Designing a minibinder against a CheY-like receiver domain

The target is a CheY-like response regulator receiver domain protein from Euryarchaeota.

Target sequence: MAEHKGDVMIVDDDAHVRIAVKTILSDAGFHIISADSGGQCIDLLKKGFSGVVLLDIMMPGMDGWDTIRAILDNSLEQGIAIVMLTAKNAPDAKMIGLQEYVVDYITKPFDNEDLIEKTTFFMGFVRNQTGNGTTTE

Starting binder sequence: SDEEKEELKEFLKKMIKFLKKKLEQGEVPGQVRLAERAIAMLDVKEENFKDSEELKELREEIKELYEELKKQ

Structure prediction before any mutation:
Amino acid sequence: MAEHKGDVMIVDDDAHVRIAVKTILSDAGFHIISADSGGQCIDLLKKGFSGVVLLDIMMPGMDGWDTIRAILDNSLEQGIAIVMLTAKNAPDAKMIGLQEYVVDYITKPFDNEDLIEKTTFFMGFVRNQTGNGTTTE
Amino acid sequence: SDEEKEELKEFLKKMIKFLKKKLEQGEVPGQVRLAERAIAMLDVKEENFKDSEELKELREEIKELYEELKKQ
């Protein structure tokens, strides 16, 4: 079977969350890179990241919704699947017009099996998209 | 290969279940875009698997879900 199930970016300002996600998903066979801010997320996407992005909503300064807007403004949404990490189901005015770019949500504190299952599912989608790797709009 | 076809079929079946569940729950915005991406993926892969009736059926089912999601 594949020794590397695909690339995951964890975007969360909390080092404990980044460490936990990296531990859980690396043990499940994924390759994990970390971003501690929305800005770092954008920088990593510009370097050509493709895969599943686990994006924390609650980050200081540039929050998760701000980060999605920046992804769109930079045309970086192709080749990724964005899953939001949320502490609860609270409405946020910033999410208006951005929800369609989020494929699913995971509630913190997250269950290890739920995290693995959703990451695996959306990684399958990303890996099965167009295989030629060409630029997209 | 036959193994790649089976893996793709399993993935598409899971995708259909996911989209149907989200359609029933009324969570539509990201699912429209997800369905569009799935259709585009199948169009790219169709030449590799054009002799599979099951893949053709799964493609049609995803297209129907896409049209339903767009109506929401």
């Amino acid at each position: 079977m594949a020794e590397h199930k695909g690339d995951v970016m964890i975007v969360d300002d909390d080092a404990h969350v980044r460490i936990a996600v990296k531990t859980i998903l690396s043990d499940a066979g994924f390759h994990i890179i970390s971003a501690d801010s929305g800005g770092q997320c954008i920088d990593l996407l510009k370097k050509g990241f493709s895969g599943v992005v686990l994006l924390d909503i609650m980050m200081p300064g540039m929050d998760g919704w701000d980060t999605i807007r920046a992804i769109l403004d930079n045309s970086l949404e192709q080749g990724i699947a964005i899953v939001m990490l949320t502490a609860k189901n609270a409405p946020d005015a910033k999410m208006i017009g951005l929800q369609e770019y989020v494929v699913d949500y995971i509630t913190k504190p997250f269950d290890n099996e739920d995290l693995i299952e959703k990451t695996t599912f959306f990684m399958g989608f990303v890996r099965n998209q167009t295989g030629n790797g060409t630029t997209t709009e | 290969s036959d193994e790649e076809k089976e893996e793709l079929k399993e993935f598409l079946k899971k995708m259909i279940k996911f989209l149907k569940k989200k359609l029933e729950q009324g969570e539509v915005p990201g699912q429209v875009r997800l369905a569009e991406r799935a259709i585009a993926m199948l169009d790219v892969k169709e030449e590799n698997f054009k002799d599979s009736e099951e893949l053709k059926e799964l493609r049609e089912e995803i297209k129907e879900l896409y049209e339903e999601l767009k109506k929401q």

All structures and binding effects described here are predicted by computation, and none has been measured.

The first variant changes the binder's Phe18 to Thr in helix 1 and Lys45 to Asn in helix 2. The starting design, which is the initial baseline, has no reliable placement on the target, so neither residue has known partners. Next to the baseline, the variant is predicted to bind worse. It too lacks a reliable placement, leaving no contacts to explain the decline, and both edits are dropped.

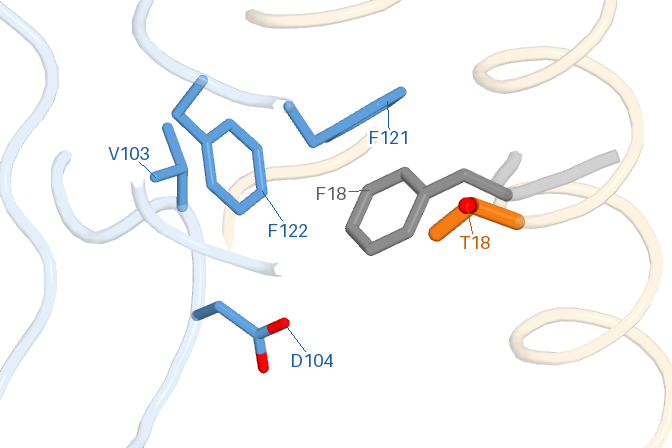
Phe18 to Thr near target Val103, Asp104, Phe121 and Phe122, with the old side chain gray, the new one orange and target residues blue. Here and below, any dashes link polar atoms that lie close in one sampled model; the text counts only contacts that most of the models share.

The next edit, Lys14 to Glu, reverses a charge in helix 1 at a position with no assignable contacts. Against the target, this form is predicted to perform on a par with the baseline. Its placement remains uncertain, so the result says little about which charge suits the site. Lys14 stays.

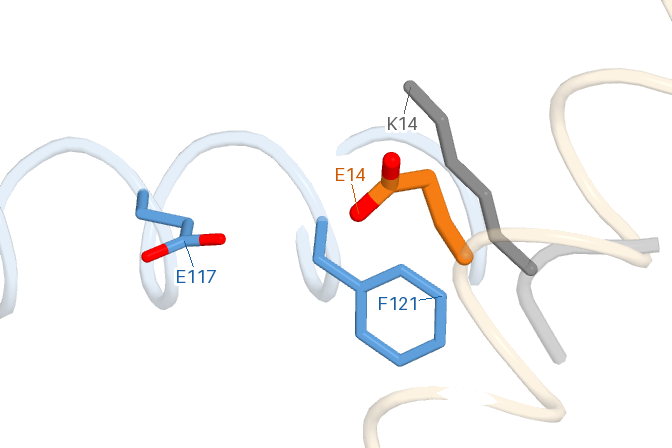
Lys14 to Glu, with target Glu117 and Phe121.

Leu34 to Phe and Asn48 to Met are made together in helix 2, again with no known partners for the old residues. Predicted affinity improves, and the variant becomes the baseline. The binder now settles into a defined position, with Phe34 against the target's Phe121, Phe122 and Phe125, while Met48 makes no lasting contact. A ring nestled in this aromatic patch is a plausible anchor, although the paired edits cannot be credited separately.

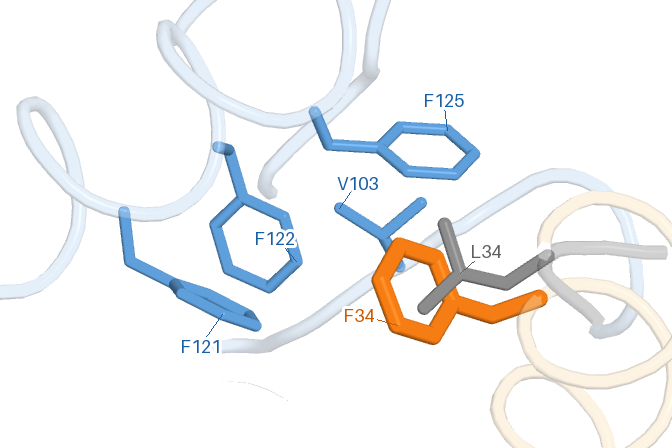
Leu34 to Phe, with target Val103, Phe121, Phe122 and Phe125.

Phe18, which in this baseline lies against the target's Asp104, Phe121 and Phe122, is changed to His. The predicted interaction benefits greatly, and the edit is carried forward. His18 keeps the contacts with both target rings but no longer presses on Asp104. A smaller, more polar ring probably suits this boundary between an aromatic patch and a carboxylate, which is costly to cover with a nonpolar group.

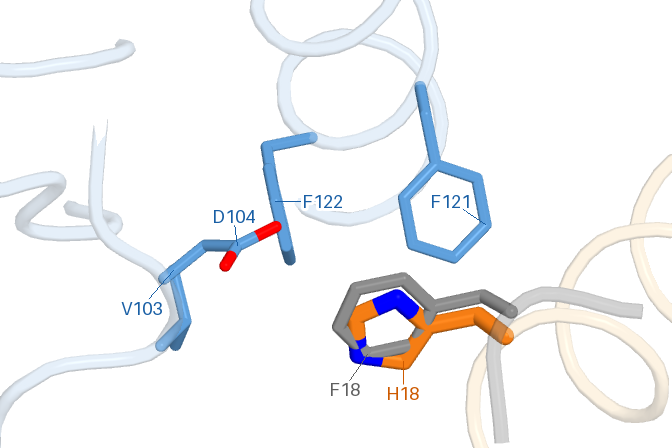
Phe18 to His, with target Val103, Asp104, Phe121 and Phe122.

His18, resting on the target's Phe121 and Phe122, next becomes Tyr. Should this edit be adopted, the target is expected to be held far more weakly, so His stays. Tyr18 retains the aromatic contacts and adds hydrogen bonds to the target's Asp104 and Val103 backbone. Elsewhere, binder Pro29 leaves target Gln99 and binder Arg33 meets target Glu100. The longer side chain may shift the binder at a cost that the new bonds cannot repay.

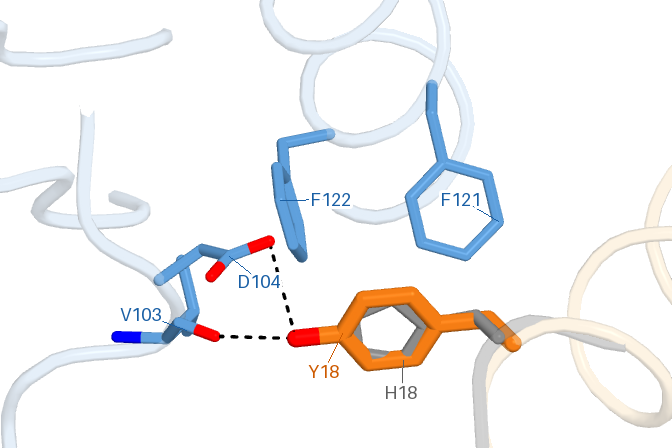
His18 to Tyr, with target Val103, Asp104, Phe121 and Phe122.

Glu27, in the binder's loop after helix 1, holds a negative charge near the target's Asp104 and is shortened to Asp. The variant is predicted to bind about as well as the baseline. Asp27 leaves a like charge close to the same partner, so any repulsion presumably persists. Glu27 is kept.

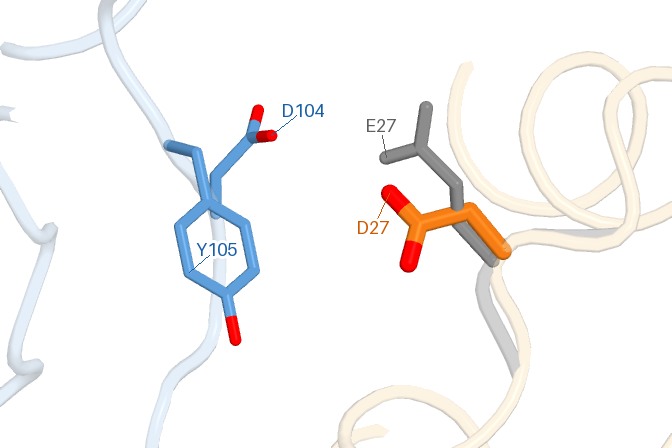
Glu27 to Asp, with target Asp104 and Tyr105.

Glu27 to Pro removes that charge from beside the target's Asp104 altogether. This form is predicted to perform far worse than the baseline and is set aside. Pro27 has no stable partner, and binder Arg33 gains a contact with target Glu100. These contacts do not explain the loss. Proline restricts the backbone and lacks an amide hydrogen, so it may distort the loop enough to outweigh any electrostatic relief.

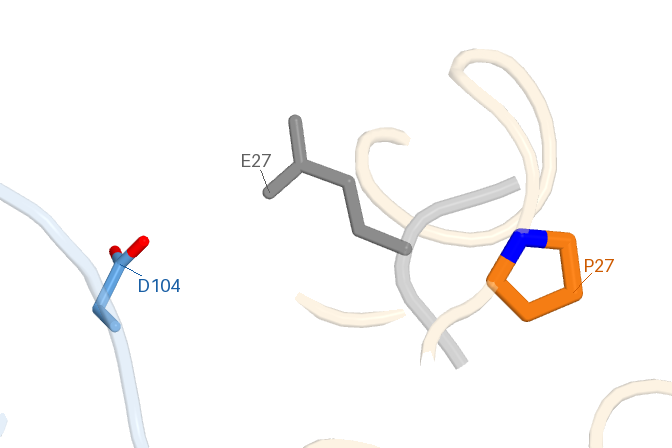
Glu27 to Pro, with target Asp104.

Phe34 to Gln and Met41 to Phe both alter helix 2. In the baseline, Phe34 contacts the target's Val103, Phe121, Phe122 and Phe125, while Met41 lies along its Asn128 and Gln129. Predicted affinity falls sharply, and neither edit is kept. The binder no longer has a dependable position on the target. Putting a polar amide in place of the central ring is a likely cause, but the bulkier residue at 41 may also contribute.

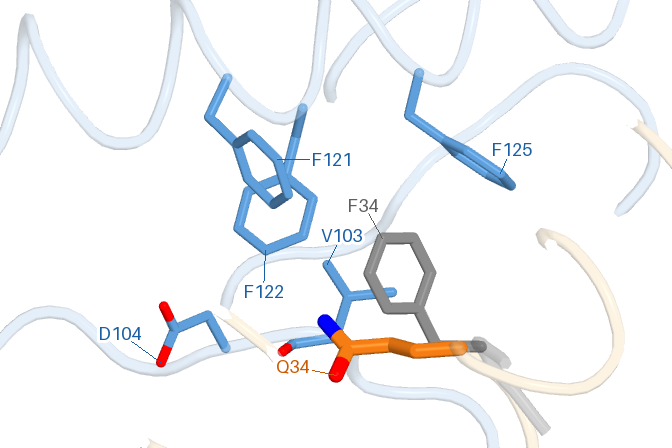
Phe34 to Gln, with the variant laid onto the earlier design's pose beside target Val103, Asp104, Phe121, Phe122 and Phe125.

Another variant combines Phe11 to Ala in helix 1 with Gln31 to Ser in helix 2. Phe11 covers the target's Phe121, Gly124 and Phe125, and Gln31 hydrogen bonds to its Val103 backbone. The modelled interaction suffers badly, and the baseline stands. Both new side chains appear too short to keep hold of the target. Nonpolar packing and a hydrogen bond disappear together, so their shares of the loss are unknown.

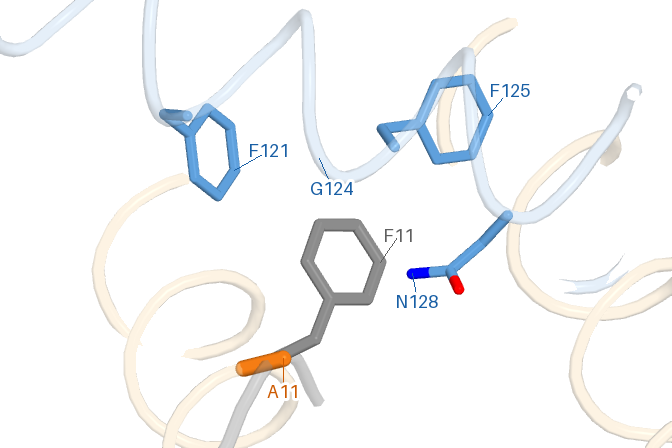
Phe11 to Ala, with target Phe121, Gly124, Phe125 and Asn128.

Met41, lying along the target's Asn128 and Gln129, is now changed on its own to Asn. With this edit, the target is expected to be held more weakly, and Met is retained. Asn41 still touches Gln129 and forms hydrogen bonds to the target backbone at Asn128 and Thr130. Such bonds must compete with water, and they may be worth less here than the packing of a long, flexible, nonpolar side chain.

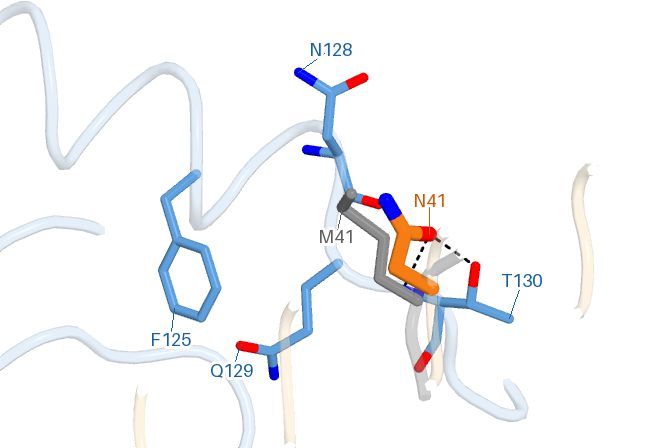
Met41 to Asn, with target Phe125, Asn128, Gln129 and Thr130.

His18 to Val replaces the ring that meets the target's Phe121 and Phe122 with a short, branched group. Next to the baseline, the variant is predicted to bind far worse, and it is discarded. Val18 reaches only Phe121. Binder Gln31 also loses its bond to the target's Val103 backbone, while binder Arg33 picks up target Glu100. Taken with Phe and Tyr, this suggests that the site favors a ring that spans both phenylalanines without crowding Asp104.

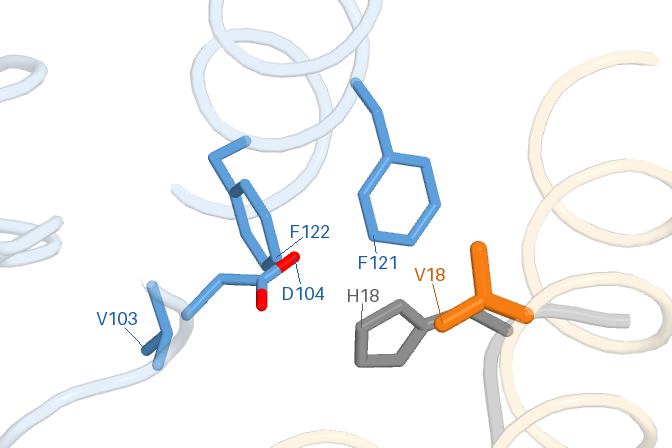
His18 to Val, with target Val103, Asp104, Phe121 and Phe122.

Arg33 in helix 2 leans on the target's Tyr101 and is changed to Phe. This form is predicted to perform worse than the baseline, so Arg stays. Phe33 lies against target Glu100 instead, and binder Pro29 loses touch with target Gln99. A long, positively charged side chain probably suits this acidic edge better than a rigid hydrophobic ring.

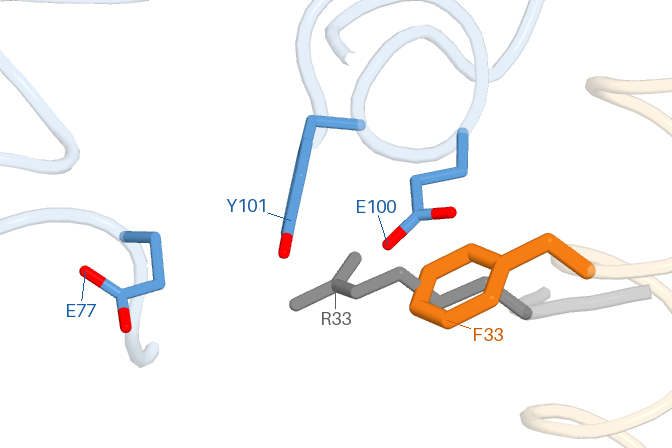
Arg33 to Phe, with target Glu77, Glu100 and Tyr101.

Arg37, one helical turn along, is changed to Asn. The arginine lies across the target's Phe125 and hydrogen bonds to its Gln129 and Ile80 backbone. Predicted affinity is greatly reduced, and the edit is dropped. Asn37 only grazes Phe125 and Gln129, and the hydrogen bonds are gone. Reach seems to matter, since arginine can pack with its stem while its tip bonds to distant partners.

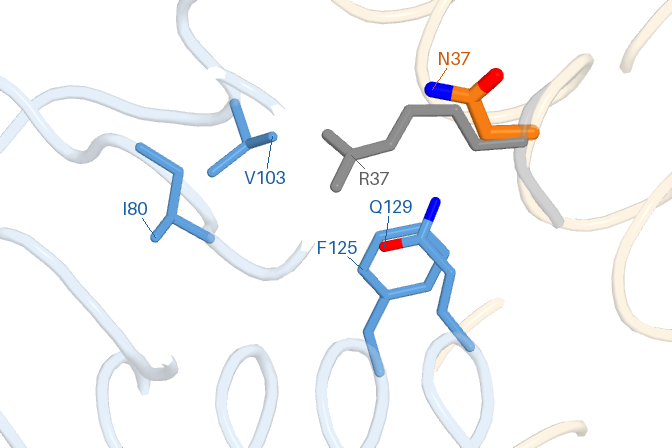
Arg37 to Asn, with target Ile80, Val103, Phe125 and Gln129.

Phe11 to Tyr adds a hydroxyl to the ring covering the target's Phe121, Gly124 and Phe125. The predicted interaction benefits, making this the new baseline. Tyr11 preserves that packing and adds hydrogen bonds to the backbone of Phe121 and Phe125, while binder Met41 now reaches Phe125 too. The gain probably comes from adding polar contacts without sacrificing the ring's fit.

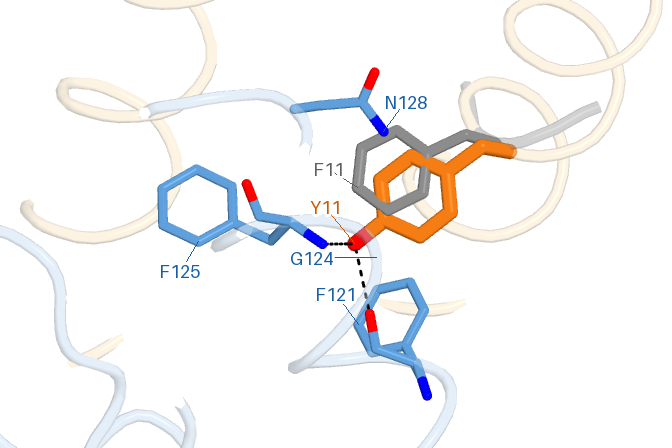
Phe11 to Tyr, with target Phe121, Gly124, Phe125 and Asn128.

Ala38 in helix 2, which just brushes the target's Phe125, is enlarged to Val. With this edit, the target is expected to be held more tightly, and Val38 joins the baseline. It packs properly against Phe125, its extra methyl groups apparently filling a small gap beside the ring.

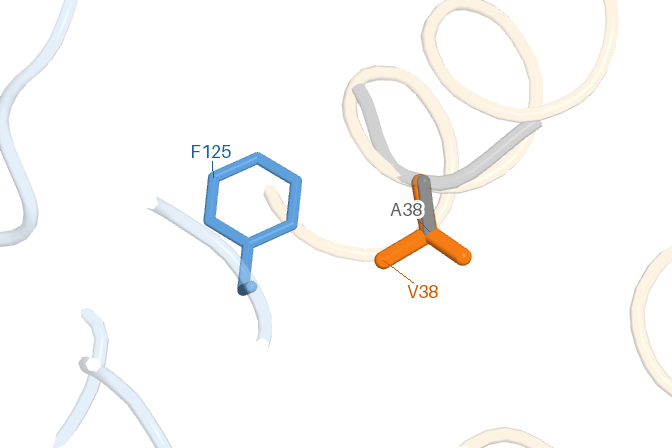
Ala38 to Val, with target Phe125.

Tyr11, with its packing on the target's Phe121, Gly124 and Phe125 and its backbone hydrogen bonds, is changed to Leu. The variant is predicted to bind worse than the baseline and is not kept. Leu11 touches only target Gly124 and Asn128. Binder Met15 moves onto target Phe125 and binder Arg37 regains a bond to target Gln129, but these seemingly cannot replace the ring and its hydroxyl.

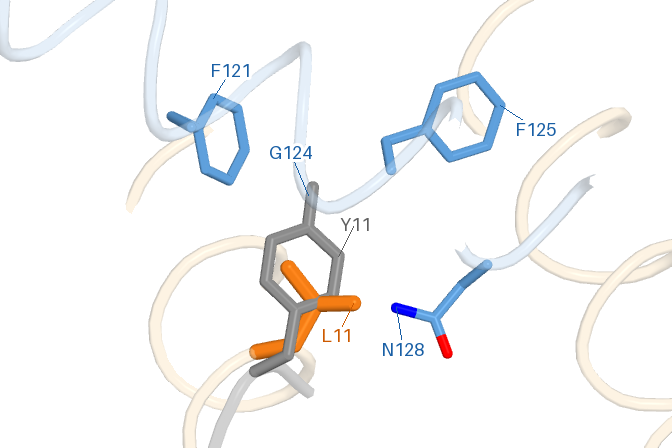
Tyr11 to Leu, with target Phe121, Gly124, Phe125 and Asn128.

Tyr11 to Gln exchanges the same ring, seated on the target's Phe121, Gly124 and Phe125, for a flexible amide. This form is predicted to perform far worse than the baseline, and Tyr stays. Gln11 touches Phe125 and hydrogen bonds to the target's Asn128 and Gly124 backbone, but misses Phe121. Binder Arg37 trades its packing on Phe125 for bonds to target Gln129, binder Met41 leaves Gln129, and binder Met15 meets Phe125. Hydrogen bonding alone appears a poor substitute for aromatic packing here.

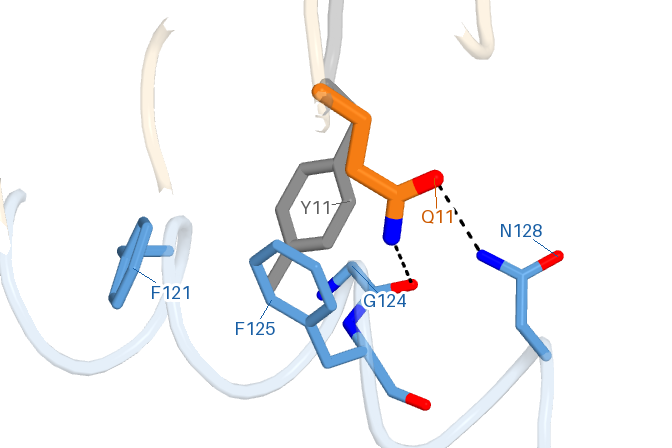
Tyr11 to Gln, with target Phe121, Gly124, Phe125 and Asn128.

The best design overall carries Phe11 to Tyr, Phe18 to His, Leu34 to Phe, Ala38 to Val and Asn48 to Met. It has a confidently modelled interface and is predicted to bind far better than the starting design.

Final binder sequence: SDEEKEELKEYLKKMIKHLKKKLEQGEVPGQVRFAERVIAMLDVKEEMFKDSEELKELREEIKELYEELKKQ

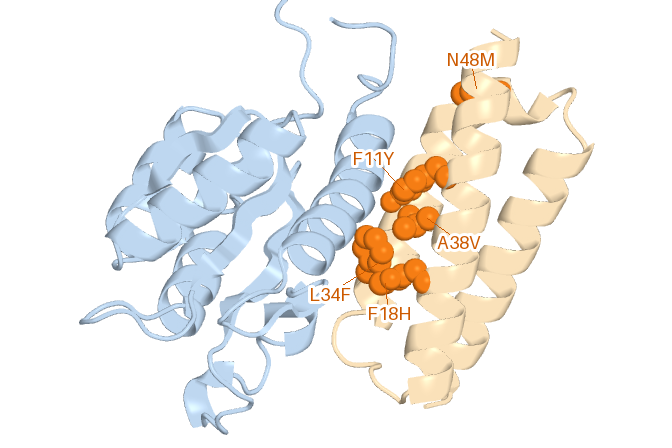
The final complex, with the target pale blue, the binder pale orange and side chains that differ from the start as orange spheres.

The predictions favor a binder that covers the target's Phe121, Phe122 and Phe125. On the binder, this calls for an aromatic ring at 34, a hydroxyl-bearing ring at 11, a compact polar ring at 18 and a small branched hydrophobe at 38. Around that core, they favor long side chains: Arg37 reaching the target's Ile80 backbone, Arg33 beside its Glu100 and Tyr101, and Met41 along its Phe125, Asn128 and Gln129. In the final model, binder Gln31 also bonds to the target's Val103 backbone, and binder Lys22, never varied, forms a salt bridge with target Asp104. The predictions disfavor proline at 27, phenylalanine at 33, a shortened side chain at 37, a larger ring or no ring at 18, and hydrogen bonds gained at the expense of close packing.